# Redesigning a minibinder against a VapC family toxin

The target is a VapC family toxin from a type II toxin-antitoxin system in Spirosomataceae.

Target sequence: MIYFDTDVLINYLIEQDSVKNQKAIQLYQEASKNGVFFCSLLCLQEAAFVLARLKVSANDIKTMVDGLMTSQTVNYDVVNYRRAIELARKIGFQNINDCIHTALAETHCKELYTFNQSDFKKIQKHTQLK

Starting binder: SPSARSLYDEYLRDFRRAEAAVRGARSAEERRRAAALAERLKARLRATPFGSDGTYIFVRLLNLLRRFRA

Backbone model:
Amino acid sequence: MIYFDTDVLINYLIEQDSVKNQKAIQLYQEASKNGVFFCSLLCLQEAAFVLARLKVSANDIKTMVDGLMTSQTVNYDVVNYRRAIELARKIGFQNINDCIHTALAETHCKELYTFNQSDFKKIQKHTQLK
Amino acid sequence: SPSARSLYDEYLRDFRRAEAAVRGARSAEERRRAAALAERLKARLRATPFGSDGTYIFVRLLNLLRRFRA
Repeated sequence: MIYFDTDVLINYLIEQDSVKNQKAIQLYQEASKNGVFFCSLLCLQEAAFVLARLKVSANDIKTMVDGLMTSQTVNYDVVNYRRAIELARKIGFQNINDCIHTALAETHCKELYTFNQSDFKKIQKHTQLK
Repeated sequence: SPSARSLYDEYLRDFRRAEAAVRGARSAEERRRAAALAERLKARLRATPFGSDGTYIFVRLLNLLRRFRA
């Protein structure tokens, strides 16, 4: 499974940067075709908030986030939370949401896709995710 | 499944028709008809979702309309 972070999902759903949009389309289509697409309810929650700020209608937001849900979509649990706290102790609690994404990806995935390499550089030192 | 594939091919064909109508629209009336075509297809996909392929076509329609109206 491949964990799609919220930034990749937003760049798939809404074309703001054409290069990132086309890359996100390619990544999503390939992962879905191969049955390896994964996102969490935290990703969908964050995406819905951003889409609302981008003036996407409520009906379109619902359709898009429901469309990204799969049978494997889950929320984080206490085990994921405790792992995320350990990561945040090392890299800073200002990145707590990225630590939760990482903990979820460690549990469910082998890879994490992001367009924000600078933020995830700090986390990469403390995880075996690719 | 064959029915899911057939539905996807139908929606993809209808998307390309909507895309062509948007790109070819010159008059205000043509623009209204092109937007209405795309909006009707979005409404059909909203009412009858069919997995990641349906989501893909929906996303393409949404972004087509956003560019068209920008």

Every structure and outcome here is a computed prediction, and no affinity has been measured.

## Around the target's Asp60 and Met64

Does Lys42Asn/Phe58His reduce the binder's predicted affinity? The binder's Lys42, in helix 2, forms a salt bridge with the target's Asp60, while Phe58, in helix 3, rests against target Asp60, Thr63 and Met64.

Result: Yes, sharply. No reliable bound structure emerges. Losing either the positive charge or the hydrophobic ring could be responsible.

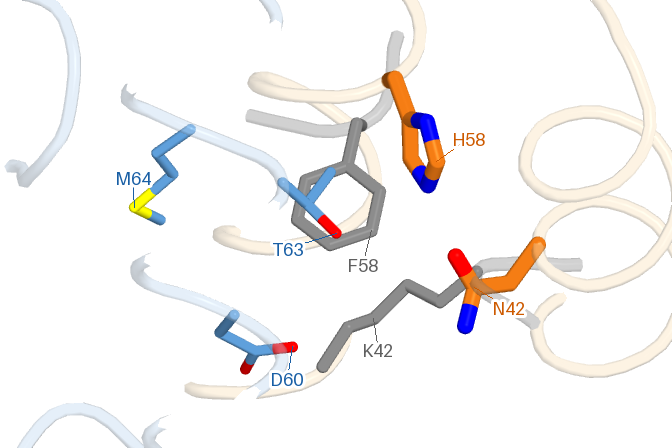
Lys42Asn/Phe58His near target Asp60, Thr63 and Met64, with old side chains gray, new ones orange and target residues blue. Throughout, dashed lines are the polar contacts of just the one model drawn; the text goes by what most predictions agree on, which may be fewer bonds.

What's the verdict on Lys42Arg, at the lysine that pairs with the target's Asp60?

Result: Unfavourable, with much weaker predicted binding. Arginine keeps the salt bridge, so the contacts don't explain the drop.

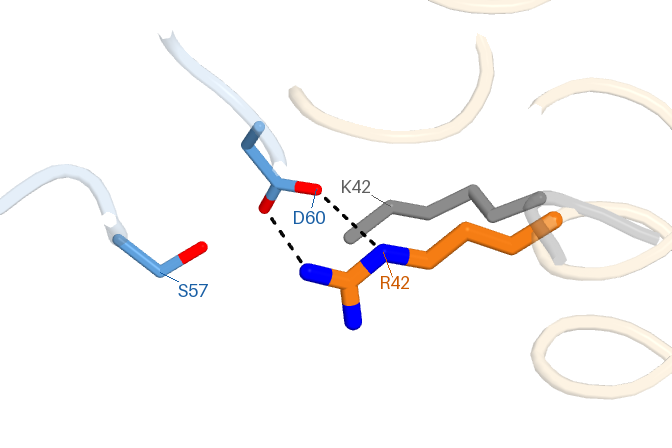
Lys42Arg with target Ser57 and Asp60.

Good or bad for binding: Phe58Met? This swap replaces the ring lying across target Asp60, Thr63 and Met64 with a flexible chain.

Result: Very bad, by prediction. Methionine touches only Thr63, and the binder's Val59 loses target Met64. A thin chain probably cannot cover the same surface.

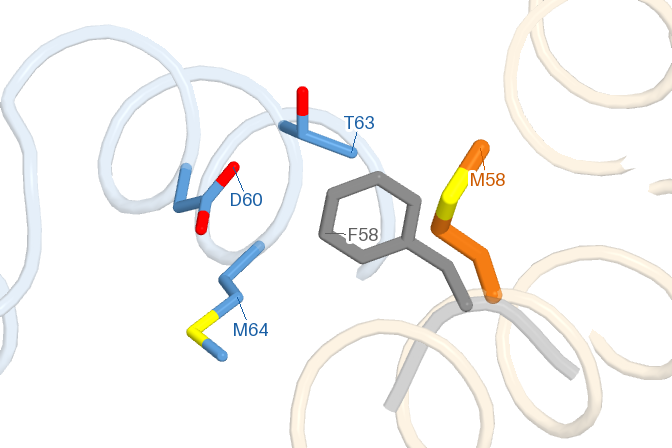
Phe58Met with target Asp60, Thr63 and Met64.

Does Phe58Ile, which puts a branched side chain on that same patch, lower predicted affinity?

Result: Yes, steeply. Isoleucine also reaches only target Thr63, and binder Val59 again loses Met64. The binder's Arg46 and Leu62 gain contacts with Thr63, but these don't compensate. Hydrophobicity without the ring's shape seems insufficient.

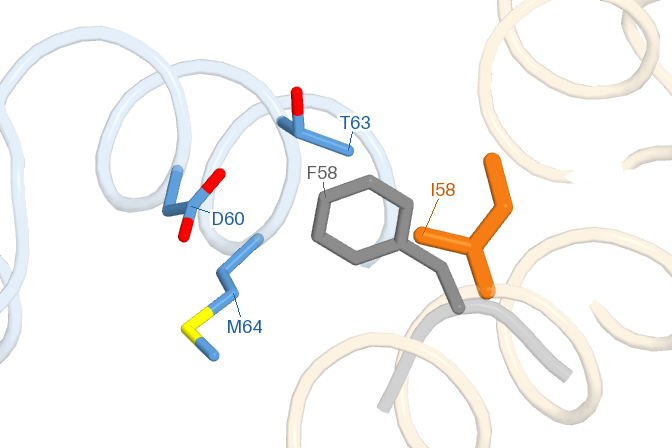
Phe58Ile with target Asp60, Thr63 and Met64.

How does Leu62Phe fare? The binder's Leu62, a turn further along helix 3, touches target Asp60 and Met64.

Result: Favourably. Predicted binding improves, and this mutant becomes the running best. Phenylalanine trades Asp60 for target Ile14 and Val56 while keeping Met64, so the larger ring likely fills a hydrophobic patch better. Binder Arg66 gains a hydrogen bond to the target's Glu15 backbone, though Val59 loses Met64.

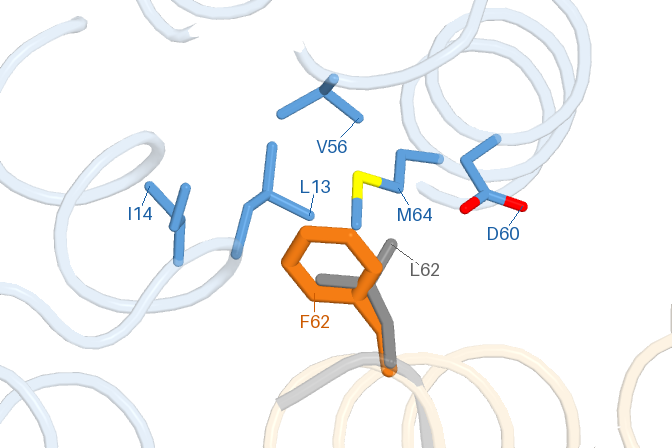
Leu62Phe with target Leu13, Ile14, Val56, Asp60 and Met64.

## The target's Ile14 loop

Is Asn63Tyr good or bad for binding? The binder's Asn63 hydrogen-bonds to the backbone of target Leu13 and Glu15 and lies against Ile14.

Result: Bad, with a large predicted loss and no dependable placement of the binder. A compact amide suits exposed backbone, and tyrosine is probably too bulky to take over.

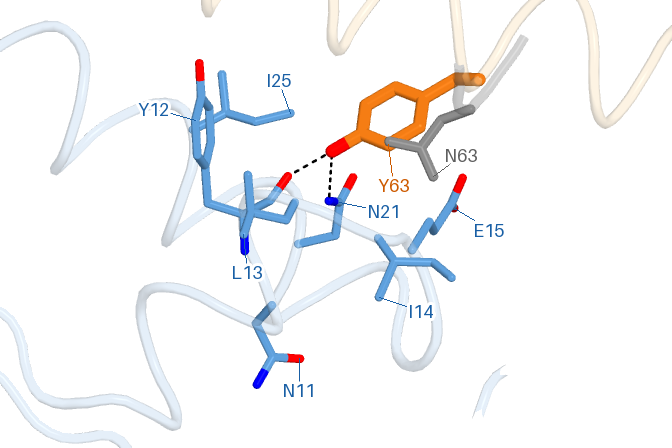
Asn63Tyr with the target's Asn11 to Glu15 stretch, Asn21 and Ile25.

## The basic residues of helix 2

Does Arg46Lys weaken predicted binding? In the running best, Arg46 forms a salt bridge with target Asp60 and leans on Asn59 and Thr63.

Result: Yes, it weakens it. Lysine keeps the salt bridge but loses the packing, suggesting that arginine's reach and flat tip matter beyond its charge.

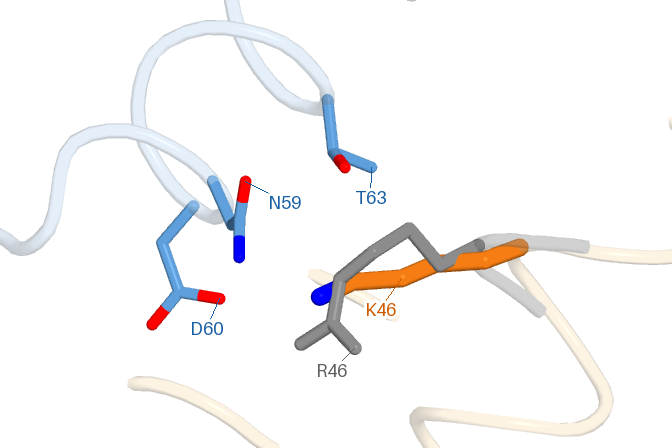
Arg46Lys with target Asn59, Asp60 and Thr63.

What's the verdict on Lys42Arg with Phe62 in place? Lys42 still pairs with the target's Asp60.

Result: Unfavourable, with weaker predicted binding. Again the salt bridge survives, leaving the preference for lysine unexplained.

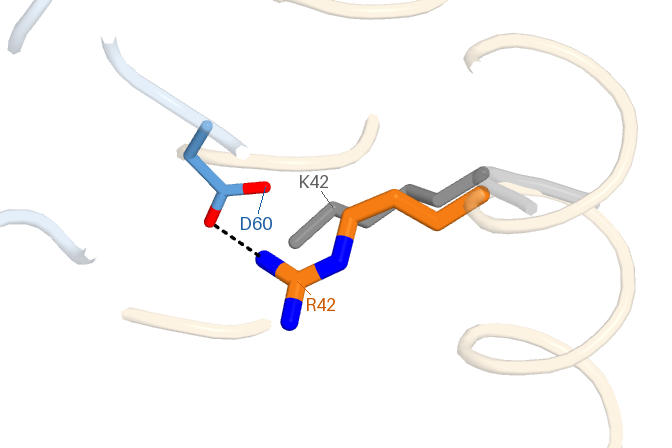
Lys42Arg with target Asp60.

## The first turns of helix 3 and the loop before them

Good or bad for binding: Tyr56Ala? The binder's Tyr56 rests on the target's Gln29.

Result: Neither. The prediction hardly moves, and the running best stays. Alanine only grazes target Tyr12, so the tyrosine ring apparently contributes little.

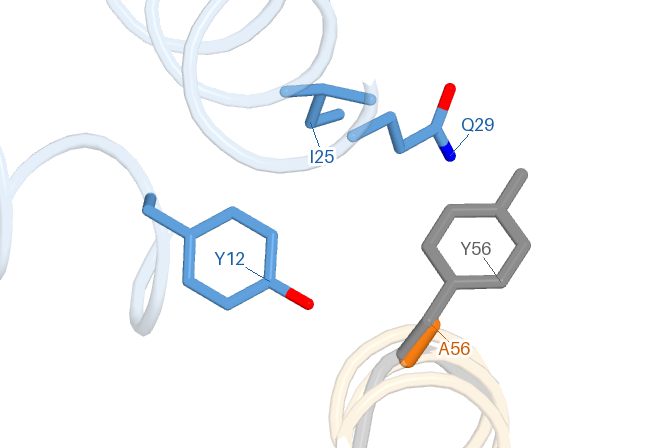
Tyr56Ala with target Tyr12, Ile25 and Gln29.

Does Phe58Met cost predicted affinity now that Phe62 sits nearby? Phe58 still spans target Asp60, Thr63 and Met64.

Result: Yes, a great deal. Methionine again touches only Thr63. Binder Phe62 picks up target Asp60, while Arg46 loses Asn59. The neighbouring ring seems to be no substitute for one at 58.

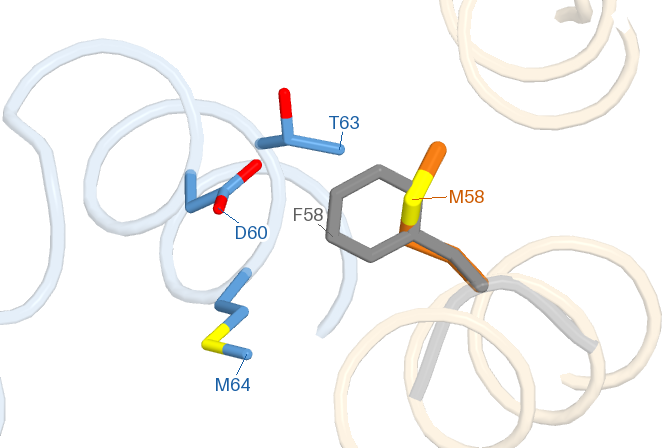
Phe58Met with target Asp60, Thr63 and Met64.

How does Phe50Leu/Phe58Tyr fare? The binder's Phe50, in the loop before helix 3, has no lasting target contact, and Phe58 covers target Asp60, Thr63 and Met64.

Result: Favourably. Predicted binding improves, and both swaps join the running best. Tyr58 keeps the ring's packing and adds a hydrogen bond to Asp60, while Leu50 just brushes Thr63. Binder Val59 and Phe62 gain target Met64 and Asp60 respectively, and Arg46 gives up its salt bridge. The new hydroxyl is a plausible cause, but neither swap is tested alone.

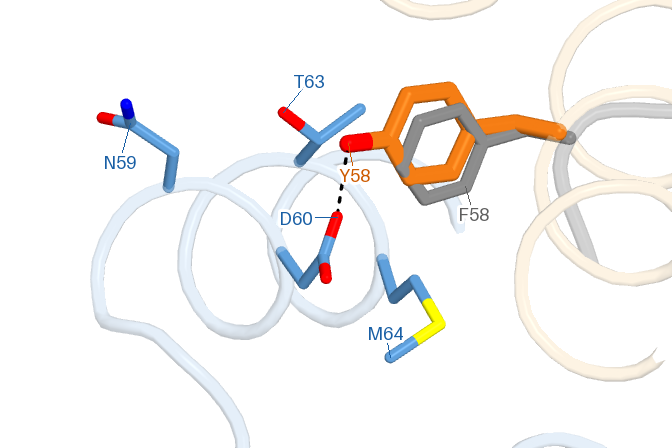
Phe58Tyr with target Asn59, Asp60, Thr63 and Met64.

Is Thr48Val/Tyr56Thr good or bad for binding? The binder's Thr48 is a loop residue without a stable target contact, and Tyr56 now touches target Tyr12 and Gln29.

Result: Good, by prediction, and this mutant becomes the running best. Thr56 hydrogen-bonds to Tyr12, including through backbone, while Val48 still makes no regular contact. Binder Thr55 now meets target Tyr12, and Asn63 packs against Glu15. A small polar residue may offer bonding that alanine's side chain cannot, though Val48 could also contribute.

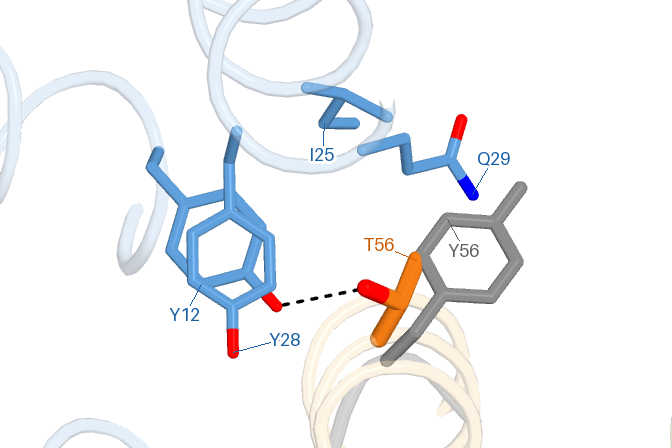
Tyr56Thr with target Tyr12, Ile25, Tyr28 and Gln29.

## The binder's C-terminal end

Does Leu65Ile/Ala70Asn reduce predicted affinity? Neither Leu65, in helix 3, nor the terminal Ala70 stays in touch with the target.

Result: Yes, it reduces it. The new residues make no lasting contact either, so the interface offers no explanation. Both favour helices less than the originals, which might unsettle the binder's end.

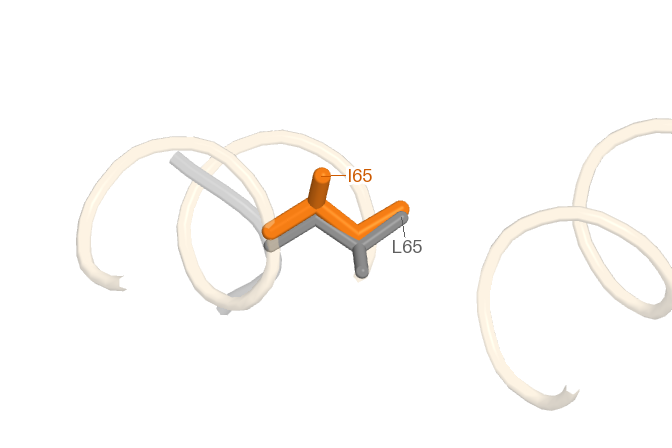
Leu65Ile, with no target residue close enough to draw.

## Around the target's Tyr28

What's the verdict on Ser52Pro? The binder's Ser52, at the start of helix 3, touches the target's Tyr28.

Result: Neutral. Predicted binding is about the same, and the swap is not kept. Proline holds Tyr28 and adds target Ser32. It is probably tolerated because a helix's first turn needs no backbone NH for helical bonding.

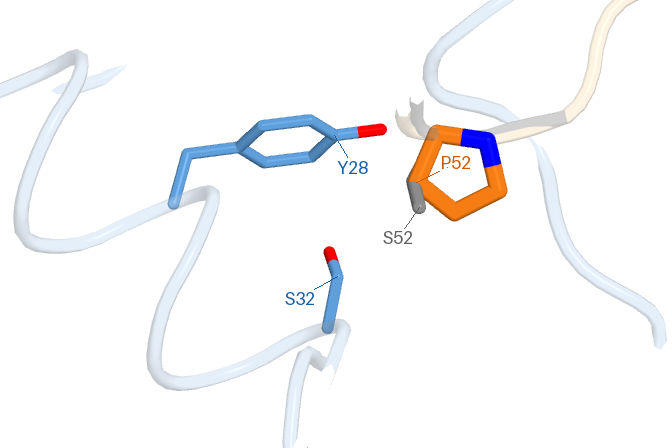
Ser52Pro with target Tyr28 and Ser32.

Good or bad for binding: Pro2Ala/Ser52Pro? The binder's Pro2, in helix 1, has no sustained contact, while Ser52 meets target Tyr28.

Result: Neither, as predicted binding barely shifts. Pro52 again touches target Tyr28 and Ser32, and Ala2 remains uninvolved.

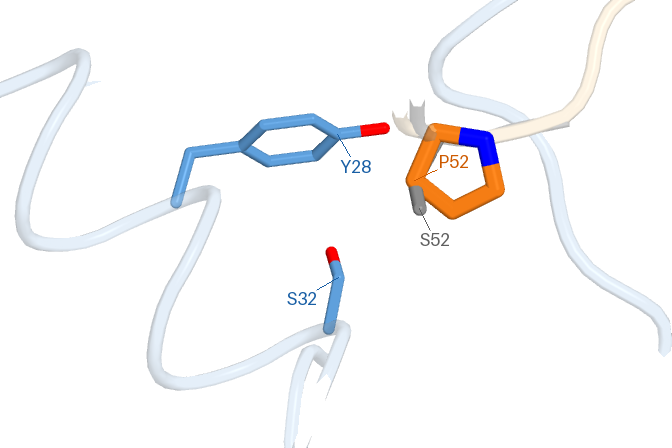
Ser52Pro, from Pro2Ala/Ser52Pro, with target Tyr28 and Ser32.

Does Ala47Arg/Ser52Pro lower predicted affinity? The binder's Ala47, in helix 2, has no regular target partner, and Ser52 rests on target Tyr28.

Result: No, it leaves it roughly as is. Pro52 repeats its contacts, and Arg47 finds nothing on the target to pair with.

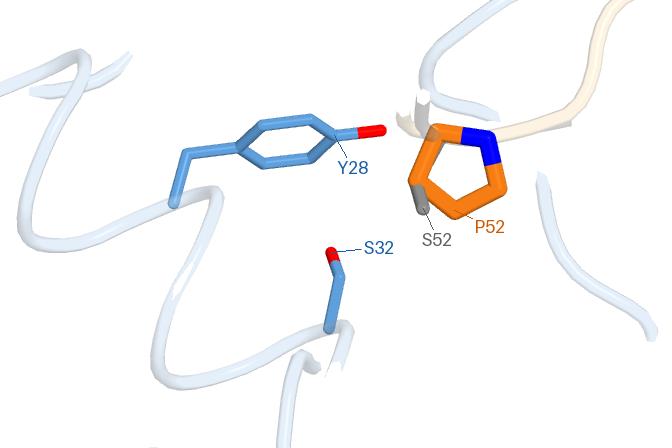
Ser52Pro, from Ala47Arg/Ser52Pro, with target Tyr28 and Ser32.

How does Leu45Ile/Ser52Pro fare? The binder's Leu45, also in helix 2, makes no persistent contact, whereas Ser52 touches target Tyr28.

Result: Neutrally, with predicted binding essentially unchanged, so the running best stands. Ile45 stays out of the interface, and proline's extra contact with target Ser32 again seems to add little.

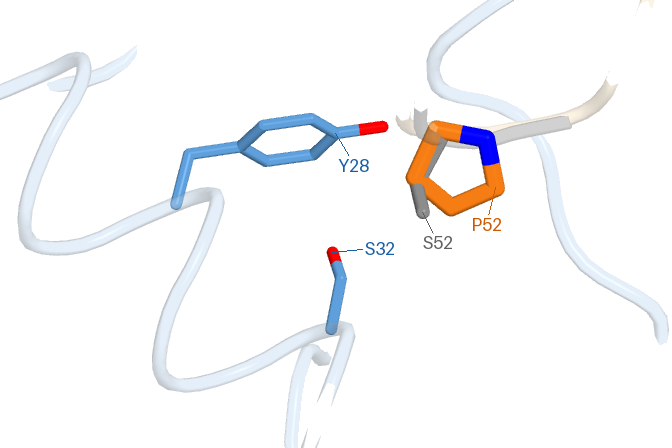
Ser52Pro, from Leu45Ile/Ser52Pro, with target Tyr28 and Ser32.

## What this target wants from a binder

The best design overall carries Thr48Val/Phe50Leu/Tyr56Thr/Phe58Tyr/Leu62Phe. Its interface is modelled with confidence, and it is predicted to bind far better than the starting binder.

Final binder: SPSARSLYDEYLRDFRRAEAAVRGARSAEERRRAAALAERLKARLRAVPLGSDGTTIYVRLFNLLRRFRA

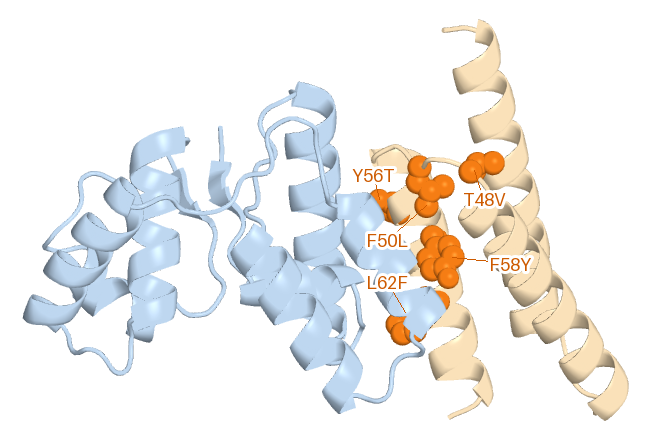
The final complex, with the target pale blue, the binder pale orange and side chains that differ from the start as orange spheres.

The predictions favour two aromatic rings on helix 3, flanking the binder's Val59. Position 58 suits phenylalanine or tyrosine across target Asp60, Thr63 and Met64, with tyrosine adding a hydrogen bond. Position 62 prefers phenylalanine to leucine against target Ile14, Val56 and Met64.

Around these, they favour specific polar side chains on the binder: Asn63 for the backbone of target Leu13 and Glu15, Lys42 for Asp60, and Arg46 for packing on Thr63. Position 56 needs no ring, and the best design has threonine there, bonded to target Tyr12. The binder's Thr55, Arg66 and Arg67 also make contacts but are never varied, while position 52 accepts serine or proline.

The predictions argue against methionine or isoleucine at 58, tyrosine at 63, and the paired swaps Lys42Asn/Phe58His and Leu65Ile/Ala70Asn. They also disfavour exchanging lysine and arginine at 42 or 46, even though the salt bridge survives.